Antibody Fv variants against a halobacterial Pcc1-like subunit

The antibody covers a mostly helical surface of the KEOPS complex Pcc1-like subunit from Halobacteria. One helix presents leucine, valine and alanine among polar side chains, and another leads into an acidic loop.

Target sequence: MSRPHAATLVFEYADERAARLVAGSVEQEIDDIEGDRSRAVLSRSGETVELRVEADDLVALRAGVNTWLSLVEVAESVAEV

Starting Fv: VH: QVQLQESGPGLVKPSETLSLTCTVSGFSVSNGIWHWVRQAPGKGLEWLGVIFVAGLTNYNTPFTSRLTISVDTSKNQFSLKLSSVTAADTAVYYCARFKILAFEHWGQGTLVTVSS VL: EIVLTQSPDFQSVTPKEKVTITCRASQSVDNKLHWYQQKPDQSPKLLIKHATTLESGIPSRFSGSGSGTDFTLTINSLEAEDAATYYCQQTKSLPFTFGQGTKLEIK

Here is the predicted structure of the unmutated complex.
């Protein structure tokens, strides 16, 4: 709520199964990152995974976005999507 | 605190299956992303594979036909099976927890020797 | 597959010297490059994560720098306990890979 910087990352997949696997894999890390200078909220709708990253400043936002993009990339590789 | 401990036979005969278990303490195996890494005597580290939530796995290319990683949530363990072993599979085997793209927690390692 | 090449393979060093170890990636890994220390008969220990972030509990004489393909681990004033083998690792893309290692010995 009170964090002034945010970015929304949207990932679209070929089917709902792929989106569910990626979202489930990434969700494991959300609580470990929250409570620092940034946080993330994950949602999935059908074939789409959405990550909203909120941060205290632009440096923290960029670091958070980079970290989450890398985690998603690894999850996609494991899920073979 | 989170602790990982490898266990299993230290001696395996050629052509048999190497089977190891990593026991997780202080953390639920269901909430982690788990890896196996090995190191042949006097050599470097070699990543073997990973298991994610819902049993998703990815194995390093040389091992895709021989390696199986699995989770047993009732025992809070994950395991490795490597079939058709040869002397080249002699190594110290480590289990590790992946946290935010790095291997923050490692087991102490267990030596497995493949010999007749 | 991303190949990581460390330099040097081996270095014999004097206490209190500055030591620099490099890791070059065959393609960009952004900042997804980590450094591990492994002492004889021990498991690897995470030193530096994400190229530059010092892991909790690691002495400040260790530092990491670089991004993309060229990375450096620096030990500013080597101590005897730092005799170990050092590995870089990338986690940008699967399969994850390690460098071949750099062994440091004390003169």
């Amino acid at each position: 709520m009170s964090r002034p910087h945010a970015a929304t990352l949207v990932f679209e997949y070929a089917d709902e199964r792929a989106a569910r696997l990626v979202a489930g894999s990434v969700e494991q890390e959300i609580d470990d990152i929250e409570g620092d200078r940034s946080r993330a909220v994950l949602s999935r709708s059908g074939e789409t995974v959405e990550l909203r990253v909120e941060a205290d400043d632009l440096v923290a936002l960029r670091a958070g976005v980079n970290t989450w993009l890398s985690l998603v990339e690894v999850a996609e590789s494991v899920a073979e999507v | 605190q989170v602790q990982l401990q490898e266990s299993g036979p230290g001696l395996v005969k050629p052509s048999e299956t190497l089977s190891l278990t990593c026991t997780v303490s202080g953390f639920s195996v269901s909430n982690g992303i788990w890896h196996w890494v090995r190191q042949a005597p006097g050599k470097g580290l070699e990543w073997l594979g990973v298991i994610f939530v819902a049993g998703l796995t990815n194995y390093n290319t040389p091992f895709t036909s021989r390696l199986t990683i699995s989770v047993d949530t009732s025992k809070n363990q994950f395991s490795l099976k490597l079939s058709s072993v040869t002397a080249a599979d002699t190594a110290v085997y480590y289990c590790a927890r992946f946290k935010i793209l790095a291997f923050e927690h490692w087991g102490q390692g267990t030596l497995v020797t493949v010999s007749s | 597959e991303i190949v990581l090449t460390q330099s040097p393979d081996f270095q014999s060093v004097t206490p209190k010297e500055k030591v620099t170890i490099t890791c070059r990636a065959s393609q960009s890994v952004d900042n997804k490059l980590h450094w591990y220390q492994q002492k004889p008969d021990q498991s690897p220990k995470l030193l530096i994560k994400h190229a530059t972030t010092l892991e909790s509990g690691i002495p400040s004489r260790f530092s990491g720098s670089g991004s993309g393909t060229d990375f450096t681990l620096t030990i500013n004033s080597l101590e005897a306990e730092d005799a170990a083998t050092y590995y870089c690792q990338q986690t940008k893309s699967l399969p994850f890979t390690f460098g071949q290692g750099t062994k440091l010995e004390i003169k």

All structures and outcomes here are computed predictions, with no experimental check. Numbering is sequential along each chain and follows no antibody scheme.

Initially, heavy-chain CDR-H2 lies across both helices, around target Ser25 and Val78, while CDR-H3 spans target Asp32 to Leu71. The light chain follows the target helix from Asn66 to Ser77. Each candidate is made from, and compared with, the best design so far, called the parent.

Here heavy-chain Phe52Asn is examined, and predicted binding is diminished. The CDR-H2 phenylalanine rests against target Ser25, Val74, Ala75 and Val78, whereas the asparagine candidate cannot be placed reliably. A short amide is probably a poor cover for this largely nonpolar patch.

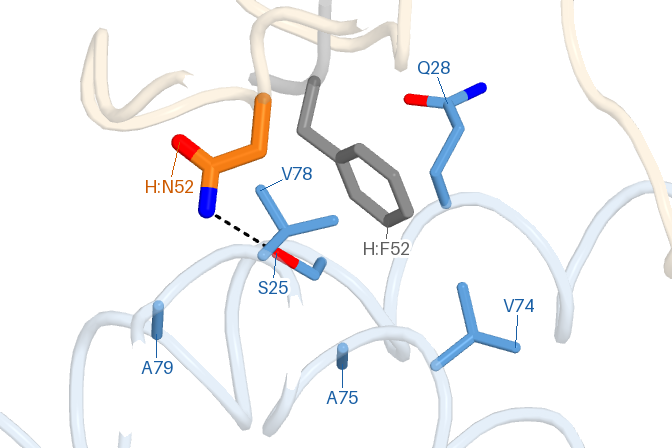
Heavy-chain Phe52Asn, with the old side chain gray, the new one orange, and target residues including Ser25, Val74, Ala75 and Val78 blue. Throughout, dashed lines are the polar contacts of just the one model drawn; only those that persist from model to model count as bonds in the text.

A quick pass on heavy-chain Glu104Gln predicts no real change in binding. Neither side chain at this CDR-H3 position keeps in contact with the target, which may be why the charge matters little.

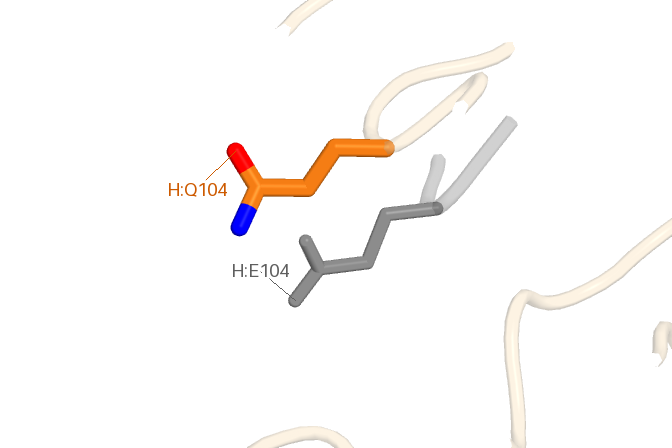
Heavy-chain Glu104Gln, with no target residue near enough to draw.

Heavy-chain Phe52Met seems to help modelled binding. Methionine retains the contacts with target Ser25, Ala75 and Val78 but gives up Val74. It is still hydrophobic, and may settle between the helices more easily than a rigid ring. This candidate becomes the parent.

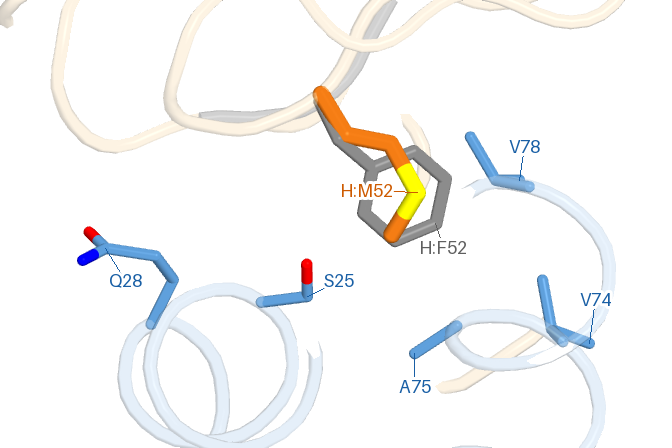
Heavy-chain Phe52Met with target Ser25, Val74, Ala75 and Val78.

Against the target, the heavy-chain Leu101Gly candidate is predicted to perform far worse than the parent. The CDR-H3 leucine sits on target Ser70 and Leu71, and with glycine no dependable complex emerges. Removing the side chain likely sacrifices that packing and loosens the loop.

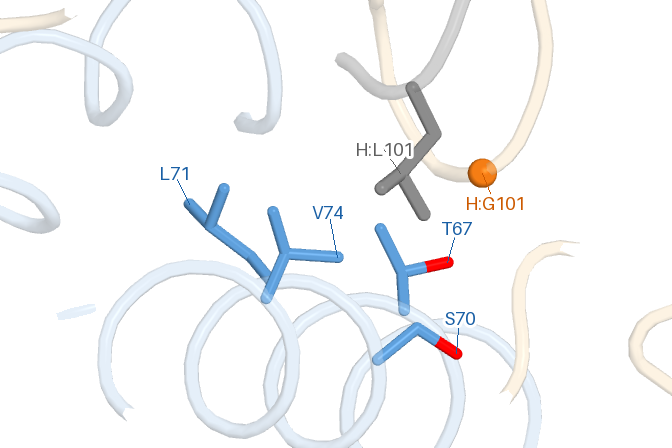
Heavy-chain Leu101Gly with target Thr67, Ser70, Leu71 and Val74.

For heavy-chain Leu56Phe, the computed verdict is destabilizing for binding. In CDR-H2, leucine touches target Leu21 and Ala79. Phenylalanine keeps Leu21 but trades Ala79 for Arg17, suggesting that the ring is too bulky to lie where leucine does.

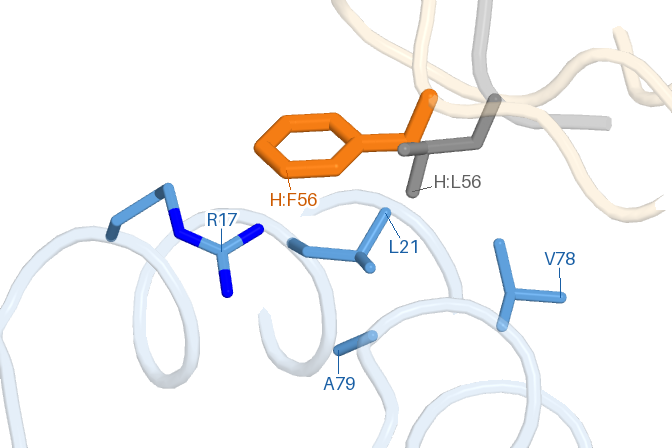
Heavy-chain Leu56Phe with target Arg17, Leu21, Val78 and Ala79.

When light-chain Leu94Gln is examined, predicted binding is greatly diminished. The CDR-L3 leucine covers target Ser77 and Val78 in the parent, while glutamine leaves the docking uncertain. An amide presumably cannot replace the hydrophobic contact with the valine.

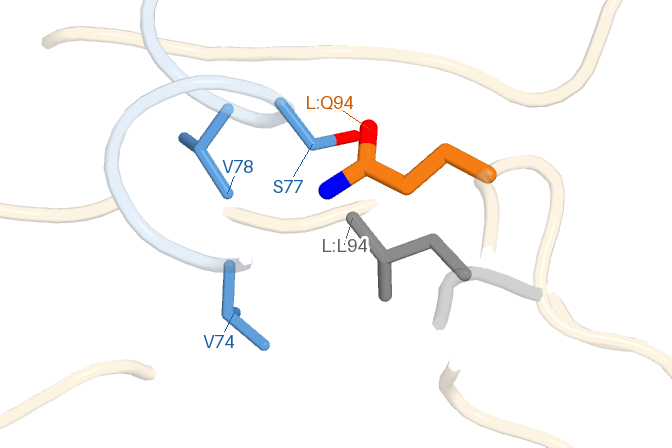
Light-chain Leu94Gln with target Val74, Ser77 and Val78.

At a glance, heavy-chain Asn58Met looks neutral for predicted binding. This CDR-H2 position extends its reach from target Val78 to Ser77 as well, and heavy-chain Ser30 gains a backbone hydrogen bond to target Gln28. However, light-chain Leu94 loses target Ser77, so the changes may cancel. The parent stays.

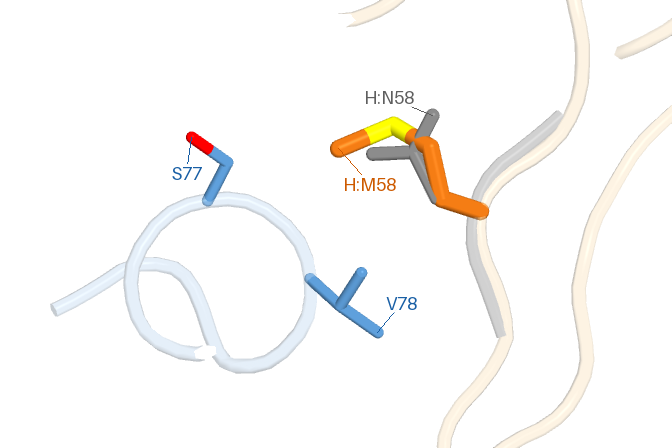
Heavy-chain Asn58Met with target Ser77 and Val78.

Heavy-chain Asn31Phe seems to hurt modelled binding. Both side chains at this CDR-H1 position only graze target Gln28, so the contacts do not explain the decline.

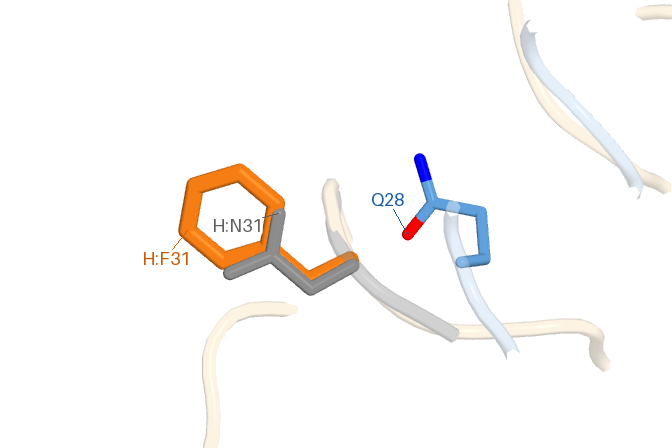
Heavy-chain Asn31Phe with target Gln28.

The heavy-chain Asn31Gln candidate is expected to perform on par with the parent. The longer amide preserves the polar character and, like asparagine, only brushes target Gln28. It is not carried forward.

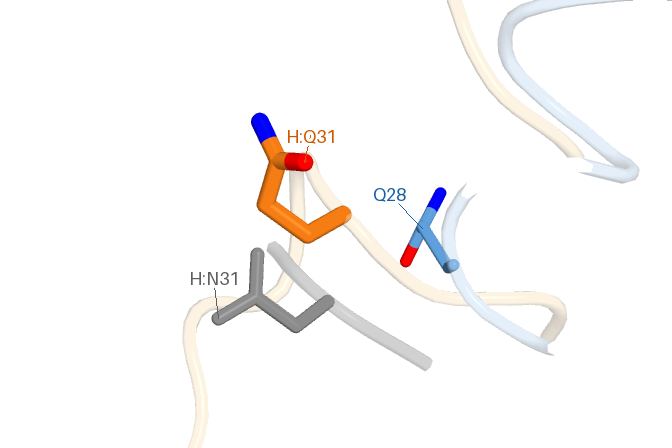
Heavy-chain Asn31Gln with target Gln28.

For heavy-chain Arg97Lys, the computed verdict is neutral for binding. Either positive side chain in CDR-H3 forms a salt bridge with target Asp32. Heavy-chain Phe27 and Ile33 newly meet target Asp32 and Glu29, respectively, without evident benefit, and arginine remains.

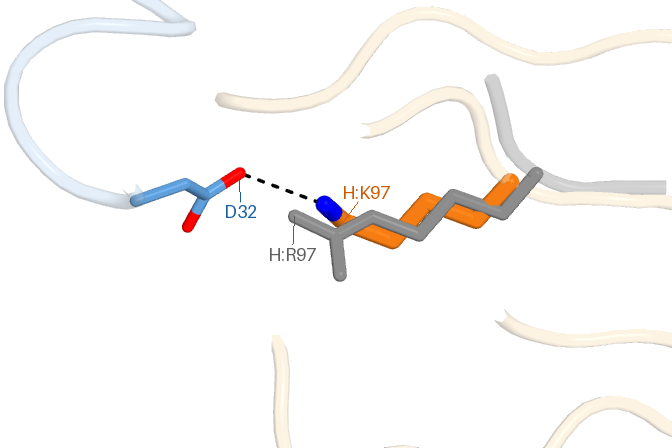
Heavy-chain Arg97Lys with target Asp32.

Here the mutation is heavy-chain Thr57Tyr, and predicted binding falls sharply. The CDR-H2 threonine hardly reaches target Val78, yet tyrosine yields no trustworthy arrangement of the complex. So faint a contact cannot explain the loss, though the large ring might distort the loop.

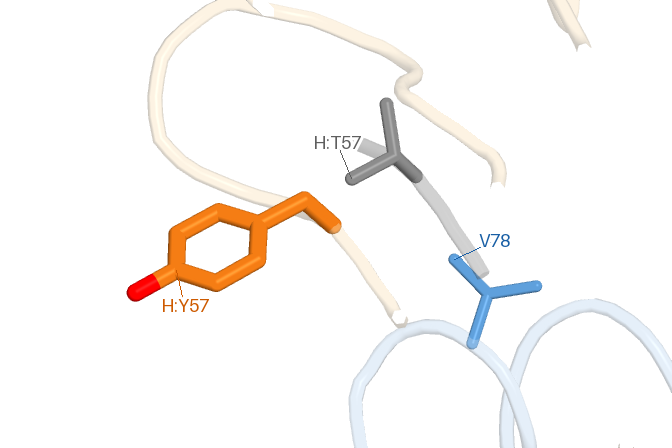
Heavy-chain Thr57Tyr with target Val78.

A quick pass on light-chain Lys32Ile predicts better binding. The CDR-L1 lysine hydrogen-bonds to target Asn66 and Ser70, and isoleucine forfeits those bonds while staying against Ser70. Heavy-chain Leu101 and light-chain His50 both gain contact with target Thr67, although heavy-chain Asn58 leaves target Val78. Closer packing may be worth more here than hydrogen bonds that compete with water. This candidate becomes the parent.

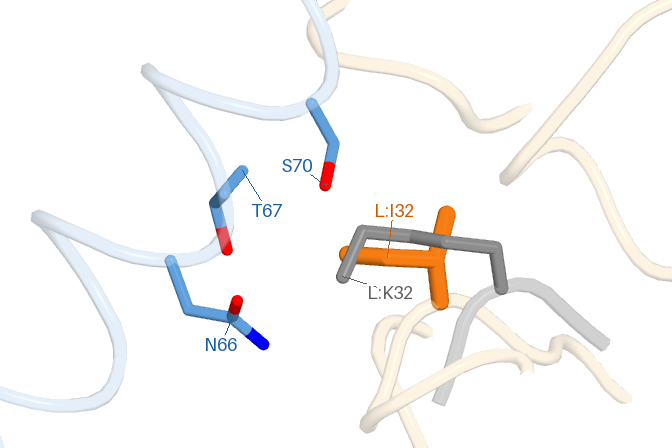
Light-chain Lys32Ile with target Asn66, Thr67 and Ser70.

Heavy-chain Leu56Gln appears to help modelled binding. Glutamine holds on to target Leu21 and Ala79 and adds Val78. Heavy-chain Asn58 also regains target Val78, while heavy-chain Asn31 and Val53 settle against target Gln28. A slender, flexible side chain may seat the loop better than leucine or phenylalanine does. The mutation is carried forward.

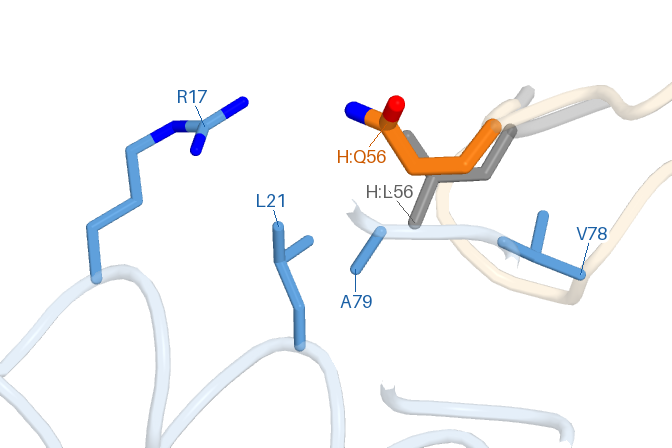
Heavy-chain Leu56Gln with target Arg17, Leu21, Val78 and Ala79.

Against the target, heavy-chain Lys99Tyr is predicted to perform worse than the parent. Both CDR-H3 residues lean on target Asp32, and tyrosine adds a hydrogen bond to its backbone. Heavy-chain Val50 gains target Val78, but heavy-chain Val53, heavy-chain Ile100 and light-chain His50 lose target Gln28, Trp68 and Thr67, respectively. Those losses, along with the removal of positive charge beside an acidic loop, plausibly outweigh the gains.

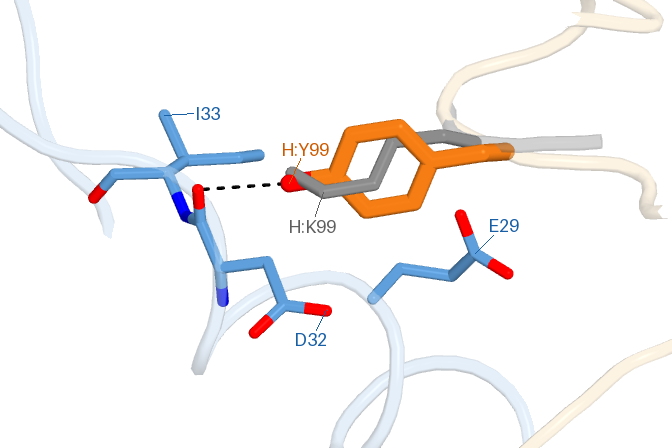
Heavy-chain Lys99Tyr with target Glu29, Asp32 and Ile33.

For light-chain Ile32Leu, the computed verdict is strongly destabilizing for binding. Isoleucine presses against target Ser70, which leucine only skims. Heavy-chain Ile100 shifts from target Trp68 to Asp32, and heavy-chain Val53 and Phe98 lose target Gln28 and Leu71, respectively. Since the isomers are similarly hydrophobic, the position of the branch probably makes the difference.

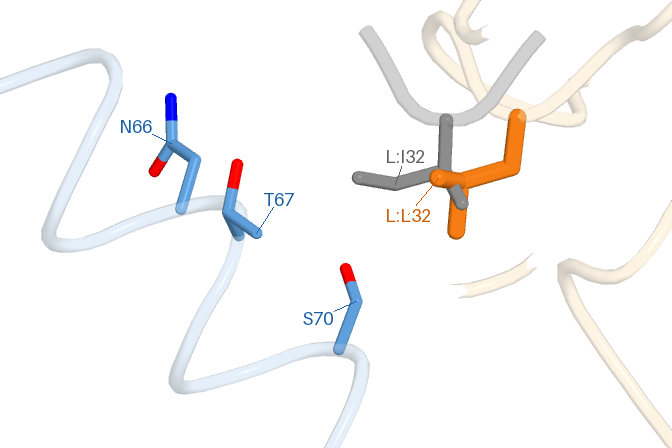
Light-chain Ile32Leu with target Asn66, Thr67 and Ser70.

When heavy-chain Leu101Arg is examined, predicted binding is greatly diminished. Leucine now spans target Ser70, Leu71 and Val74, whereas the arginine candidate finds no convincing placement. Together with the glycine result, this suggests that the patch needs nonpolar bulk and accommodates a long, charged side chain poorly.

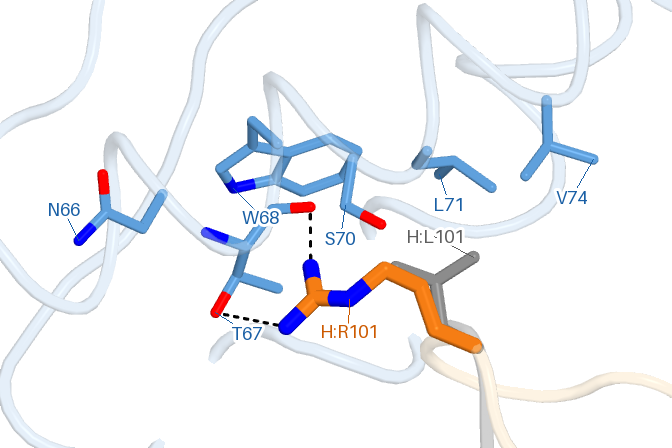
Heavy-chain Leu101Arg with target residues including Ser70, Leu71 and Val74.

At a glance, heavy-chain Phe98Ser improves predicted binding. The CDR-H3 phenylalanine contacts target Leu71, while serine only just reaches target Glu29, and heavy-chain Ile100 gains target Thr67. Removing the ring may let the loop sit more comfortably, though the contacts explain this only in part. The mutation is kept.

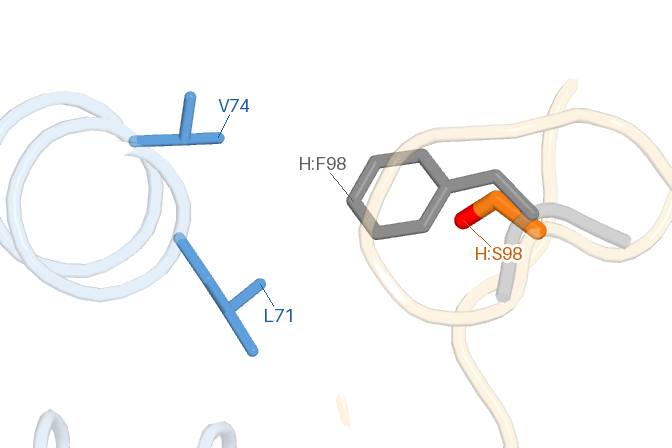
Heavy-chain Phe98Ser with target Leu71 and Val74.

The best design combines heavy-chain Phe52Met/Leu56Gln/Phe98Ser with light-chain Lys32Ile. It is predicted to bind far better than the starting Fv, and its interface is modelled with confidence.

Final Fv: VH: QVQLQESGPGLVKPSETLSLTCTVSGFSVSNGIWHWVRQAPGKGLEWLGVIMVAGQTNYNTPFTSRLTISVDTSKNQFSLKLSSVTAADTAVYYCARSKILAFEHWGQGTLVTVSS VL: EIVLTQSPDFQSVTPKEKVTITCRASQSVDNILHWYQQKPDQSPKLLIKHATTLESGIPSRFSGSGSGTDFTLTINSLEAEDAATYYCQQTKSLPFTFGQGTKLEIK

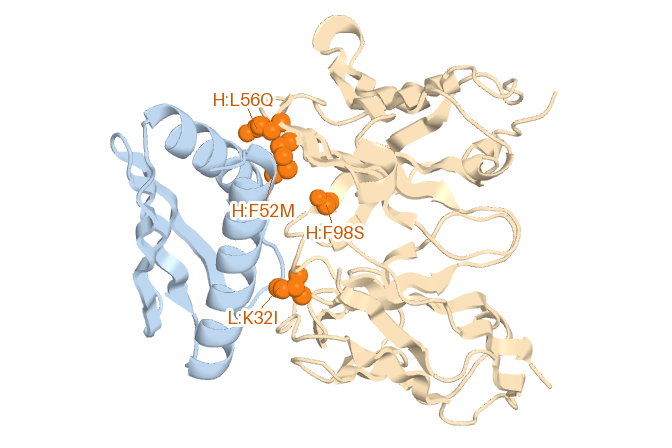
The whole final complex, with the target pale blue, the binder pale orange, and side chains that differ from the start as orange spheres.

The predictions favor well-fitted nonpolar side chains along the target helix from Thr67 to Ala79. Heavy-chain Leu101 covers target Ser70, Leu71 and Val74, and flexible heavy-chain Met52 covers target Ala75 and Val78. Light-chain Leu94 and Phe96 meet target Ser77 and Val74, while beta-branched light-chain Ile32 suits target Thr67 and Ser70. At the helix end, glutamine is preferred at heavy-chain 56, and within CDR-H3 a small serine is preferred to phenylalanine at heavy-chain 98.

Near the acidic residues, the favored design keeps heavy-chain Lys99 beside target Asp32, a salt bridge from light-chain Lys92 to target Glu73, and a backbone hydrogen bond from heavy-chain Ile100 to target Glu29, although no candidate varies those last two positions.

The predictions disfavor glycine or arginine at heavy-chain 101, amides at heavy-chain 52 or light-chain 94, leucine at light-chain 32, and the aromatic replacements tried at heavy-chain 31, 56, 57 and 99. On this surface, side-chain shape appears to count for more than added bulk or an extra hydrogen bond.